Side-chain requirements of a nanobody modelled against a fructose IIA component

The starting design is a 117-residue nanobody (VHH) that sits against a largely helical surface of its target, the PTS system fructose IIA component from Lentilactobacillus. All structures and binding effects described here are computed rather than measured.

Target sequence: MISIIVASHGEFAEALIHTSEMIAGKQQNVAAVTLVPSDGIDALESKFKDVFKKLPRNDILILTDLWGGSPFNAASKFVAEDPAHNALIAGVNLPLLLEAYMIKDQSLSKVVDHLTNVAASSIKQFELPDQSDGEDDLL

Starting nanobody: EVQLVESGGGLVQPGRSLTLSCAASGFLGNALRVGWYRQAPGKQRELVAAILLLGIDYADSVKGRFTISRDNAKNSIYLQMNSLRPEDTALYYCAALSLGPDSREYWGQGTQVTVSS

The predicted pose of the binder on its target:
Amino acid sequence: MISIIVASHGEFAEALIHTSEMIAGKQQNVAAVTLVPSDGIDALESKFKDVFKKLPRNDILILTDLWGGSPFNAASKFVAEDPAHNALIAGVNLPLLLEAYMIKDQSLSKVVDHLTNVAASSIKQFELPDQSDGEDDLL
Amino acid sequence: EVQLVESGGGLVQPGRSLTLSCAASGFLGNALRVGWYRQAPGKQRELVAAILLLGIDYADSVKGRFTISRDNAKNSIYLQMNSLRPEDTALYYCAALSLGPDSREYWGQGTQVTVSS
């Protein structure tokens, strides 16, 4: 069992969690950290600390919007302090968050491996169907 | 509404193969998770294999031996079970988790797989 933190510039993390819950139902052990324009590094780190206190003492997966952005850099410090129990992935989108919900009962290492293996599938170009196969929409 | 009907269970010897089928009546296109679960006597029900939105999740105990697949045209889900072991003996259920804030789980009645000499 893992807990999930979604961290982002602006309201993206909150909107992503809200939208994901419209699709998959209410989720336990999921929280947001948002960077607003007035936040310095200390304020952002305090927001992470507050969320860590509120979440159960599970292993934690942190999902951020942009590699190398301020949310990413702040989260990386928490991972460096306890890398056996914390992980960080940048580039979250709605399909990846939904996928994580379905496997968050697994170990942190298994969730990370799965998400990184399927990440490319989260973005697909629509192609017109041919007559040899059925379309593979949502399950 | 969705109804799930499993078939293909039976008695097989260790090391042999078996294919389970799950026929759905009704629409599965909105499912976030479709898959196979199993329950041995006196144990909790456990995931065997599931098709998720992006990928496939296998229990560690079956990885490399079992393969899940889906045929949308036939509205069916399959589990190919190779190199069967006595520990795979269980009642195998097909299940689907639908979309939405009032998401619903749909379960079949199960098909028995028994692996013994």

Residues are numbered sequentially along each chain, not by an antibody convention. The binder's CDR2 supplies much of the interface: Leu52 rests on target Glu99 and Met102, Leu53 on target Pro95 and Leu98, and Leu54 among target Pro95, Leu96, Glu99, Val118 and Ser122. The backbone of binder residues 53 to 55 hydrogen-bonds to target Glu99, while binder Asp57 and Asp60 form salt bridges with target Lys110. In CDR1, Leu32 covers target Ile23 and Ala24. In CDR3, Leu97 meets target Met102, and Gly100 shares a main-chain hydrogen bond with target Ile23. Each mutant is made from and compared with the baseline, the best design up to that point.

1. Following Leu32→Val, predicted binding to the target is greatly reduced. The CDR1 leucine lies against target Ile23 and Ala24, whereas the mutant cannot be placed reliably on the target. Valine may be too short to reach this hydrophobic patch, although there is no dependable structure to confirm it. The starting design remains the baseline.

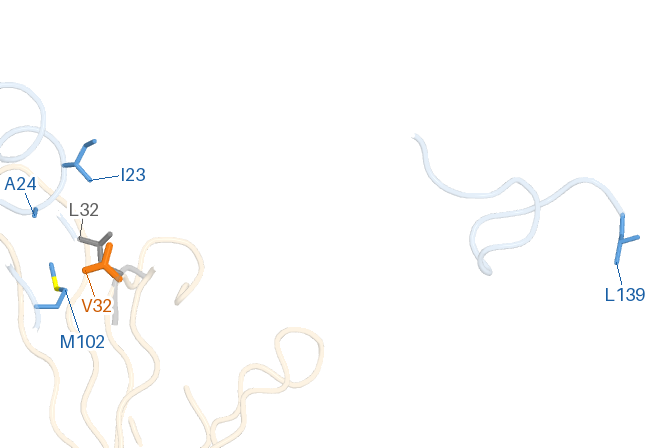
Leu32→Val near target Ile23, Ala24 and Met102, with the old side chain in gray, the new one in orange and target residues in blue. Each close-up shows one of several predicted models, with close polar atoms joined by dashes; the description keeps to bonds found in a majority of the models.

2. The change is Arg33→Lys + Asp57→Phe, and the predicted hold on the target is much tighter. In CDR1, Arg33 only grazes target Met102, but lysine lies against it and hydrogen-bonds to its backbone. In CDR2, Phe57 trades the aspartate's salt bridge for packing against target Ile103, Gln106, Lys110 and His114, a surface that plausibly suits a broad ring. Binder Leu52 also gains contact with target His114, and binder Asp60 packs against target Lys110. Both mutations enter the baseline, with their separate shares unresolved.

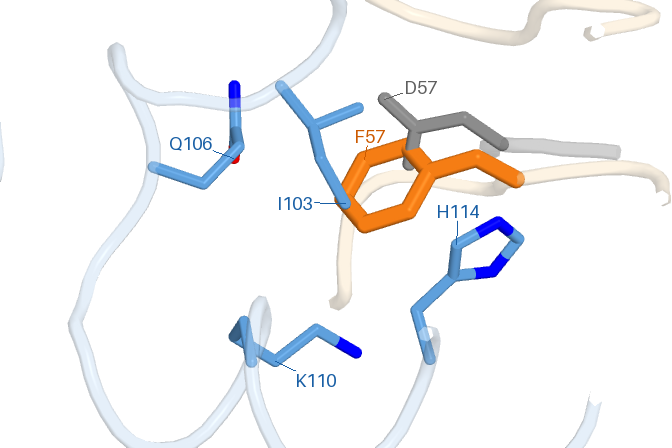
Asp57→Phe beside target Ile103, Gln106, Lys110 and His114.

3. For Leu54→Tyr, the computed consequence for complex formation is a large loss. Tyrosine keeps the backbone hydrogen bond to target Glu99 but loses the leucine's contacts with target Leu96 and Val118. Nearby in CDR2, Leu53 leaves target Pro95 and Leu98, and Gly55 loses its bond to target Glu99. The ring appears too bulky for this site, and leucine is retained.

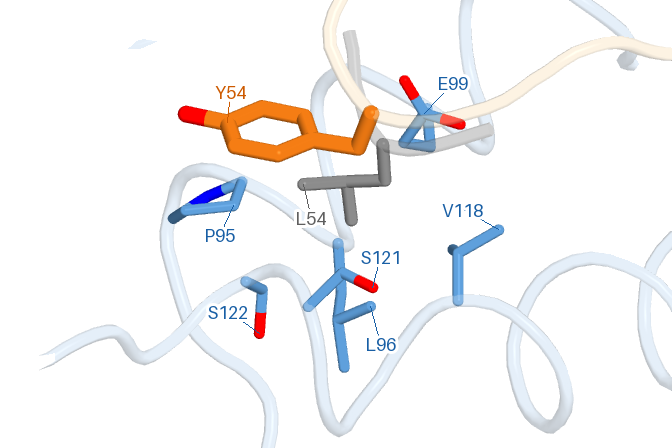
Leu54→Tyr among target Pro95, Leu96, Glu99, Val118 and Ser122.

4. Modelling indicates that Phe57→Glu weakens the interface. Glutamate merely brushes target Ile103 and Gln106 and gives up the ring's packing on target Lys110 and His114. Packing also lapses between binder Leu52 and target Met102, and between binder Asp60 and target Lys110. Since binder Lys33 is still present, this mutant supports a contribution from the phenylalanine itself, which stays.

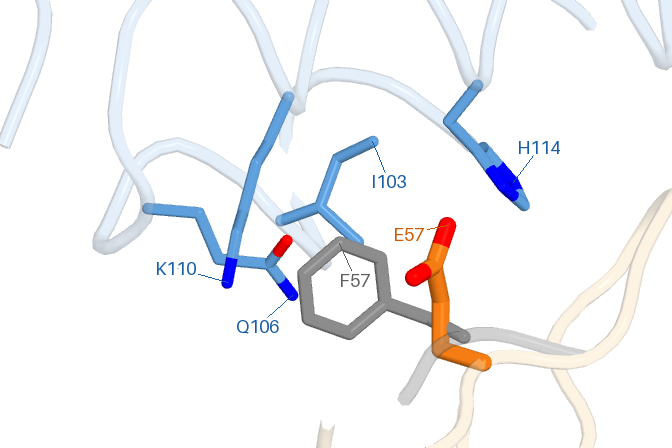
Phe57→Glu with target Ile103, Gln106, Lys110 and His114.

5. The Leu52→Phe + Gly55→Asp mutant is expected to lose much of its affinity. In the baseline CDR2, Leu52 touches target Glu99, Met102 and His114, and the Gly55 backbone bonds to target Glu99. No trustworthy bound arrangement emerges for the mutant. Added bulk or a negative charge near the target's glutamate could be responsible, and neither mutation is kept.

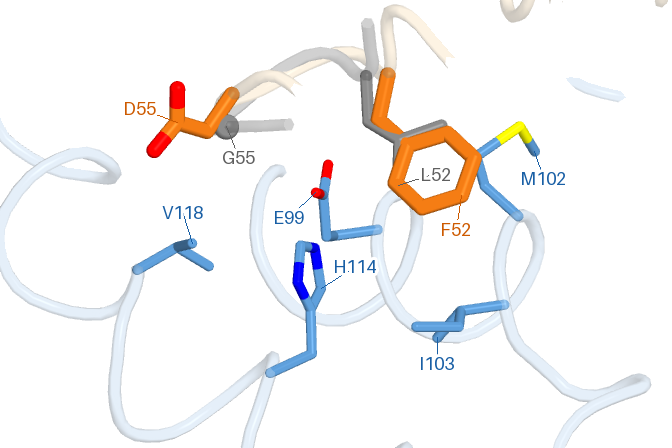
Leu52→Phe + Gly55→Asp near target Glu99, Met102, Ile103, His114 and Val118.

6. Following Leu52→Val + Ile56→Leu, computed binding is reduced. Binder Val52 still meets target Glu99 and Met102 but no longer reaches His114, which binder residue 56 only skims as either isoleucine or leucine. The shorter valine is a plausible cause, though the two CDR2 mutations are not tested apart. The baseline stands.

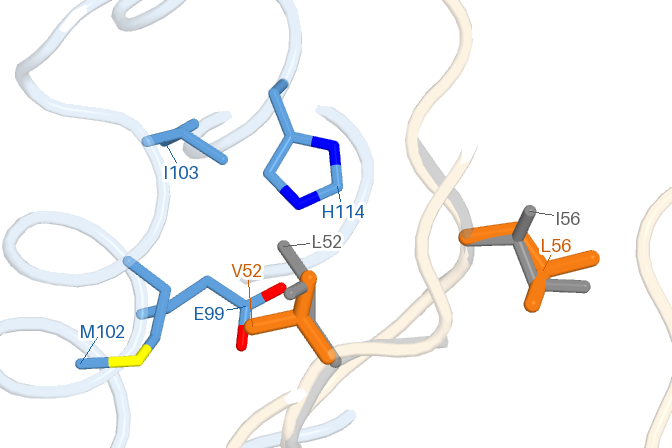
Leu52→Val + Ile56→Leu beside target Glu99, Met102, Ile103 and His114.

7. With the change Leu54→Glu, the modelled hold on the target is looser. Glutamate keeps most of the leucine's packing and adds hydrogen bonding to target Ser121 and a salt bridge with target Lys124. However, it loses target Leu96, and binder Leu53 loses target Pro95. The new polar bonds probably fail to repay the cost of partly burying a charge, so leucine remains.

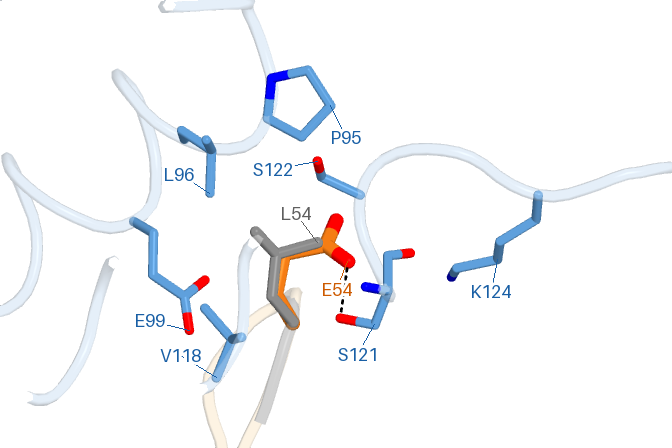
Leu54→Glu among target Pro95, Leu96, Glu99, Ser121 and Lys124.

8. The predicted consequence of Leu99→Arg for complex formation is a large gain. This CDR3 leucine scarcely reaches target Ile23, whereas arginine packs against it, as the long aliphatic stem of that side chain allows. The adjacent binder Gly100 gains a main-chain hydrogen bond with target Gly25, suggesting a better-seated loop. Arg99 joins the baseline.

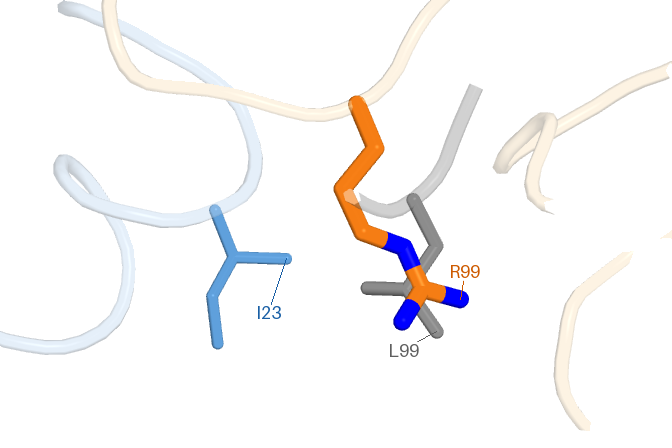
Leu99→Arg next to target Ile23.

9. According to the model, Phe57→Tyr leaves the interface about as strong as before. The ring stays on target Ile103, Gln106 and His114 and adds a hydrogen bond to Gln106, which binder Leu47 now also touches. Target Lys110 loses both its ring contact and its salt bridge with binder Asp60. These changes may offset one another, and the baseline keeps phenylalanine.

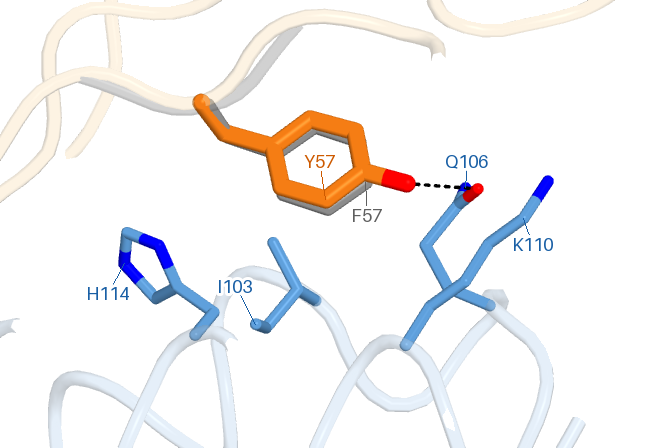
Phe57→Tyr beside target Ile103, Gln106, Lys110 and His114.

10. The Leu28→Ile mutant is predicted to keep roughly the affinity of the baseline. Neither side chain at this CDR1 position makes lasting contact with the target, so exchanging one isomer for the other presumably has little to disturb. The mutation is not carried forward.

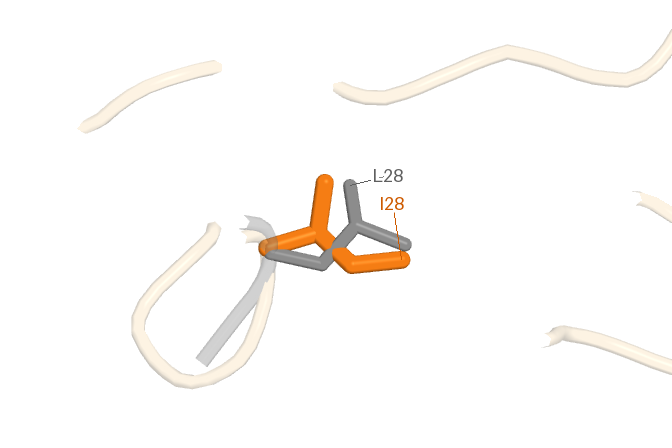
Leu28→Ile, with no target residue near enough to be drawn.

11. Following Gly55→Ile, predicted binding falls sharply. Isoleucine gains packing against target His114 and Val118, but the backbone hydrogen bond to target Glu99 disappears. Binder Leu54 also parts from target Leu96, and binder Arg99 from target Ile23. Glycine, which is retained, may permit a CDR2 turn or a close approach that a branched side chain prevents.

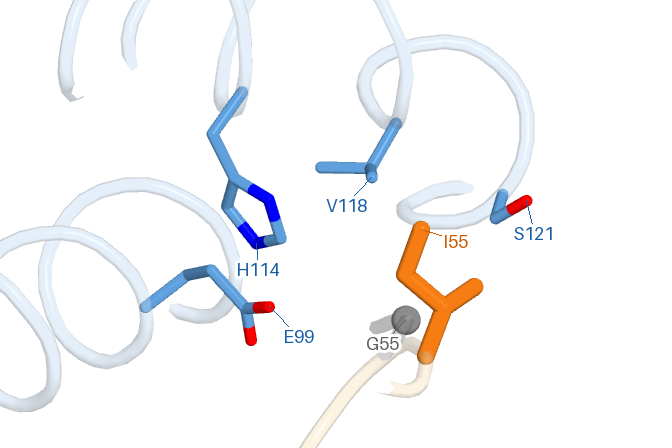
Gly55→Ile near target Glu99, His114, Val118 and Ser121.

12. The change is Asn30→Ser, and the computed hold is neither appreciably tighter nor looser. Asparagine has no persistent partner on the target, and serine finds none either, consistent with this part of CDR1 lying outside the binding surface. The baseline is unchanged.

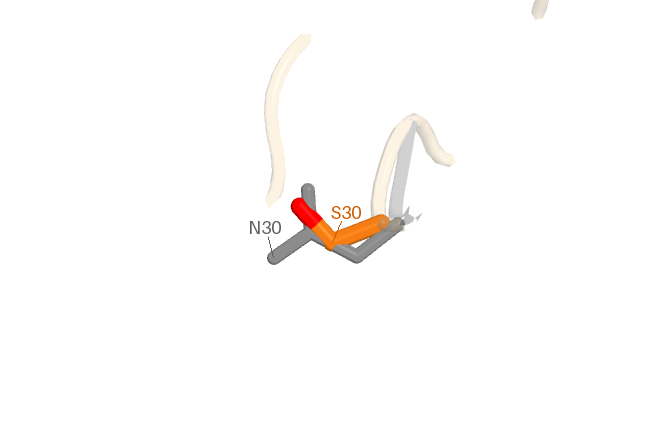
Asn30→Ser, with no target residue within drawing range.

13. For Arg99→Met, the modelled consequence for complex formation is a loss. Methionine lies against target Ile23 just as arginine does, so the contacts do not explain the difference. Arginine stays in CDR3.

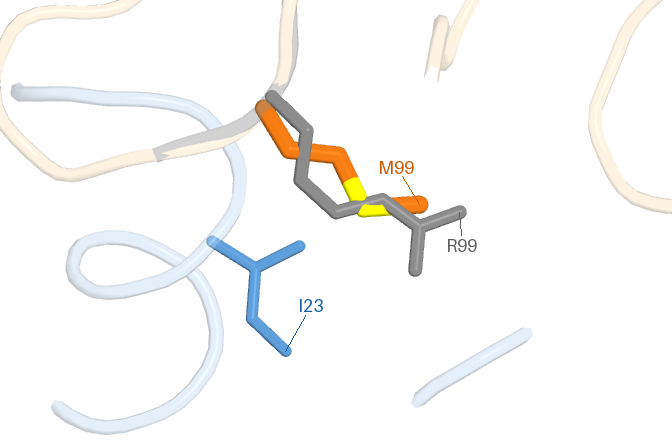
Arg99→Met alongside target Ile23.

14. Modelling indicates that Arg99→Tyr weakens the interface. Tyrosine also preserves the contact with target Ile23, so this packing alone cannot account for the preference. Arginine outranks leucine, methionine and tyrosine here, which suggests a role for its charge or reach, although no charged partner is identified. It remains in the baseline.

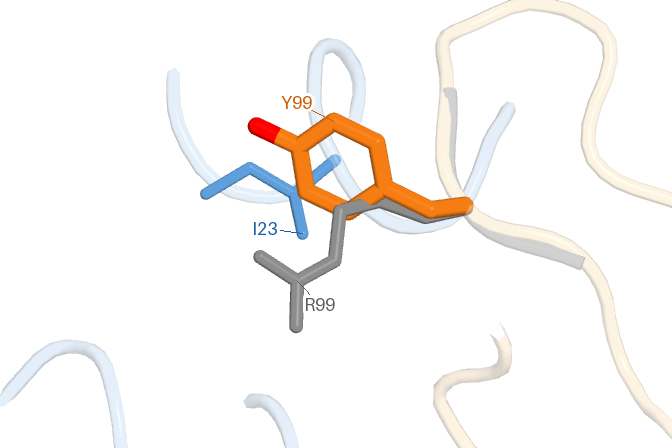
Arg99→Tyr alongside target Ile23.

15. The Leu97→Val mutant is expected to gain affinity. Both side chains at this CDR3 position touch target Met102, and the differences arise elsewhere. In the binder's framework, Tyr37 gains a hydrogen bond to target Asp105 and Leu47 meets target Gln106. In CDR2, Leu54 reaches target Ser121, while Leu52 loses target Met102. The smaller residue may let the nanobody settle more closely, and Val97 is carried forward.

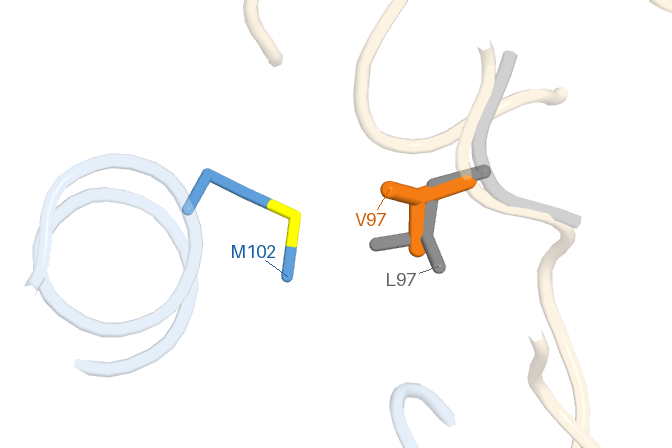
Leu97→Val next to target Met102.

16. Following Leu52→Phe + Gly55→Asp, now made on the updated baseline, predicted binding is greatly reduced. This time the complex can be interpreted. Binder Phe52 keeps target Glu99 and His114 and adds Met102 and Ile103. Binder Asp55 touches target Val118 but lacks the glycine's backbone bond to target Glu99, and binder Leu54 loses target Leu96 and Ser121. The resemblance to Gly55→Ile points toward position 55, without excluding a cost from the phenylalanine. The pair is discarded.

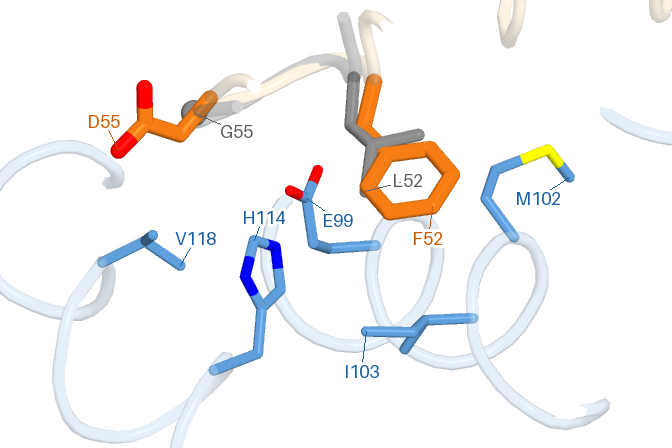
Leu52→Phe + Gly55→Asp among target Glu99, Met102, Ile103, His114 and Val118.

The highest-ranked design is mutant 15, which carries Arg33→Lys + Asp57→Phe + Leu97→Val + Leu99→Arg. It is predicted to bind far better than the starting design, and its interface is modelled with confidence.

Final nanobody: EVQLVESGGGLVQPGRSLTLSCAASGFLGNALKVGWYRQAPGKQRELVAAILLLGIFYADSVKGRFTISRDNAKNSIYLQMNSLRPEDTALYYCAAVSRGPDSREYWGQGTQVTVSS

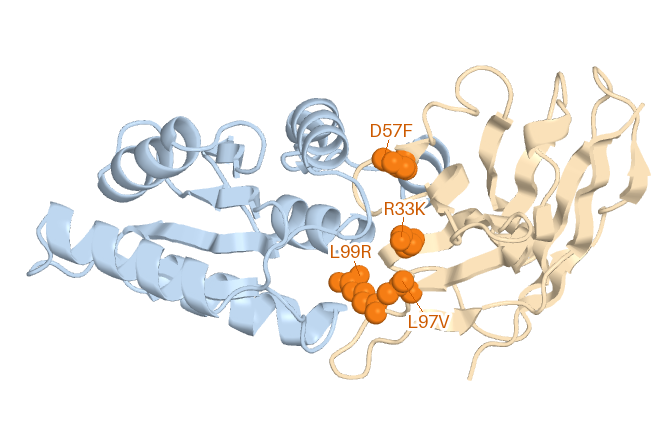
The whole final complex, with the target in pale blue, the binder in pale orange and side chains that differ from the start as orange spheres.

Against this target, the predictions favor a hydrophobic CDR2 whose backbone stays bonded to target Glu99. That means leucines at binder positions 52 to 54, with Leu54 reaching target Leu96 and Val118, followed by glycine at 55. Binder position 57 is best served by an aromatic ring, either phenylalanine or tyrosine, across target Ile103, Gln106 and His114. Around target Ile23, the preferred binder residues are Leu32 and Arg99, with Gly100 providing main-chain hydrogen bonds. Beside target Met102, the smaller valine is favored at binder position 97, together with Lys33, although the lysine is never assessed alone. Binder positions 28 and 30 tolerate the conservative exchanges examined.

The predictions disfavor shortening binder Leu32, placing a ring or an acid at 54, placing an acid at 57, and exchanging the arginine at 99 for an uncharged side chain. Every mutant that replaces binder Leu52 or Gly55 also ranks lower, though position 52 is only varied in pairs. Extra contacts are a poor guide here when they come at the expense of CDR2's hydrophobic fit or its backbone bonds to the target.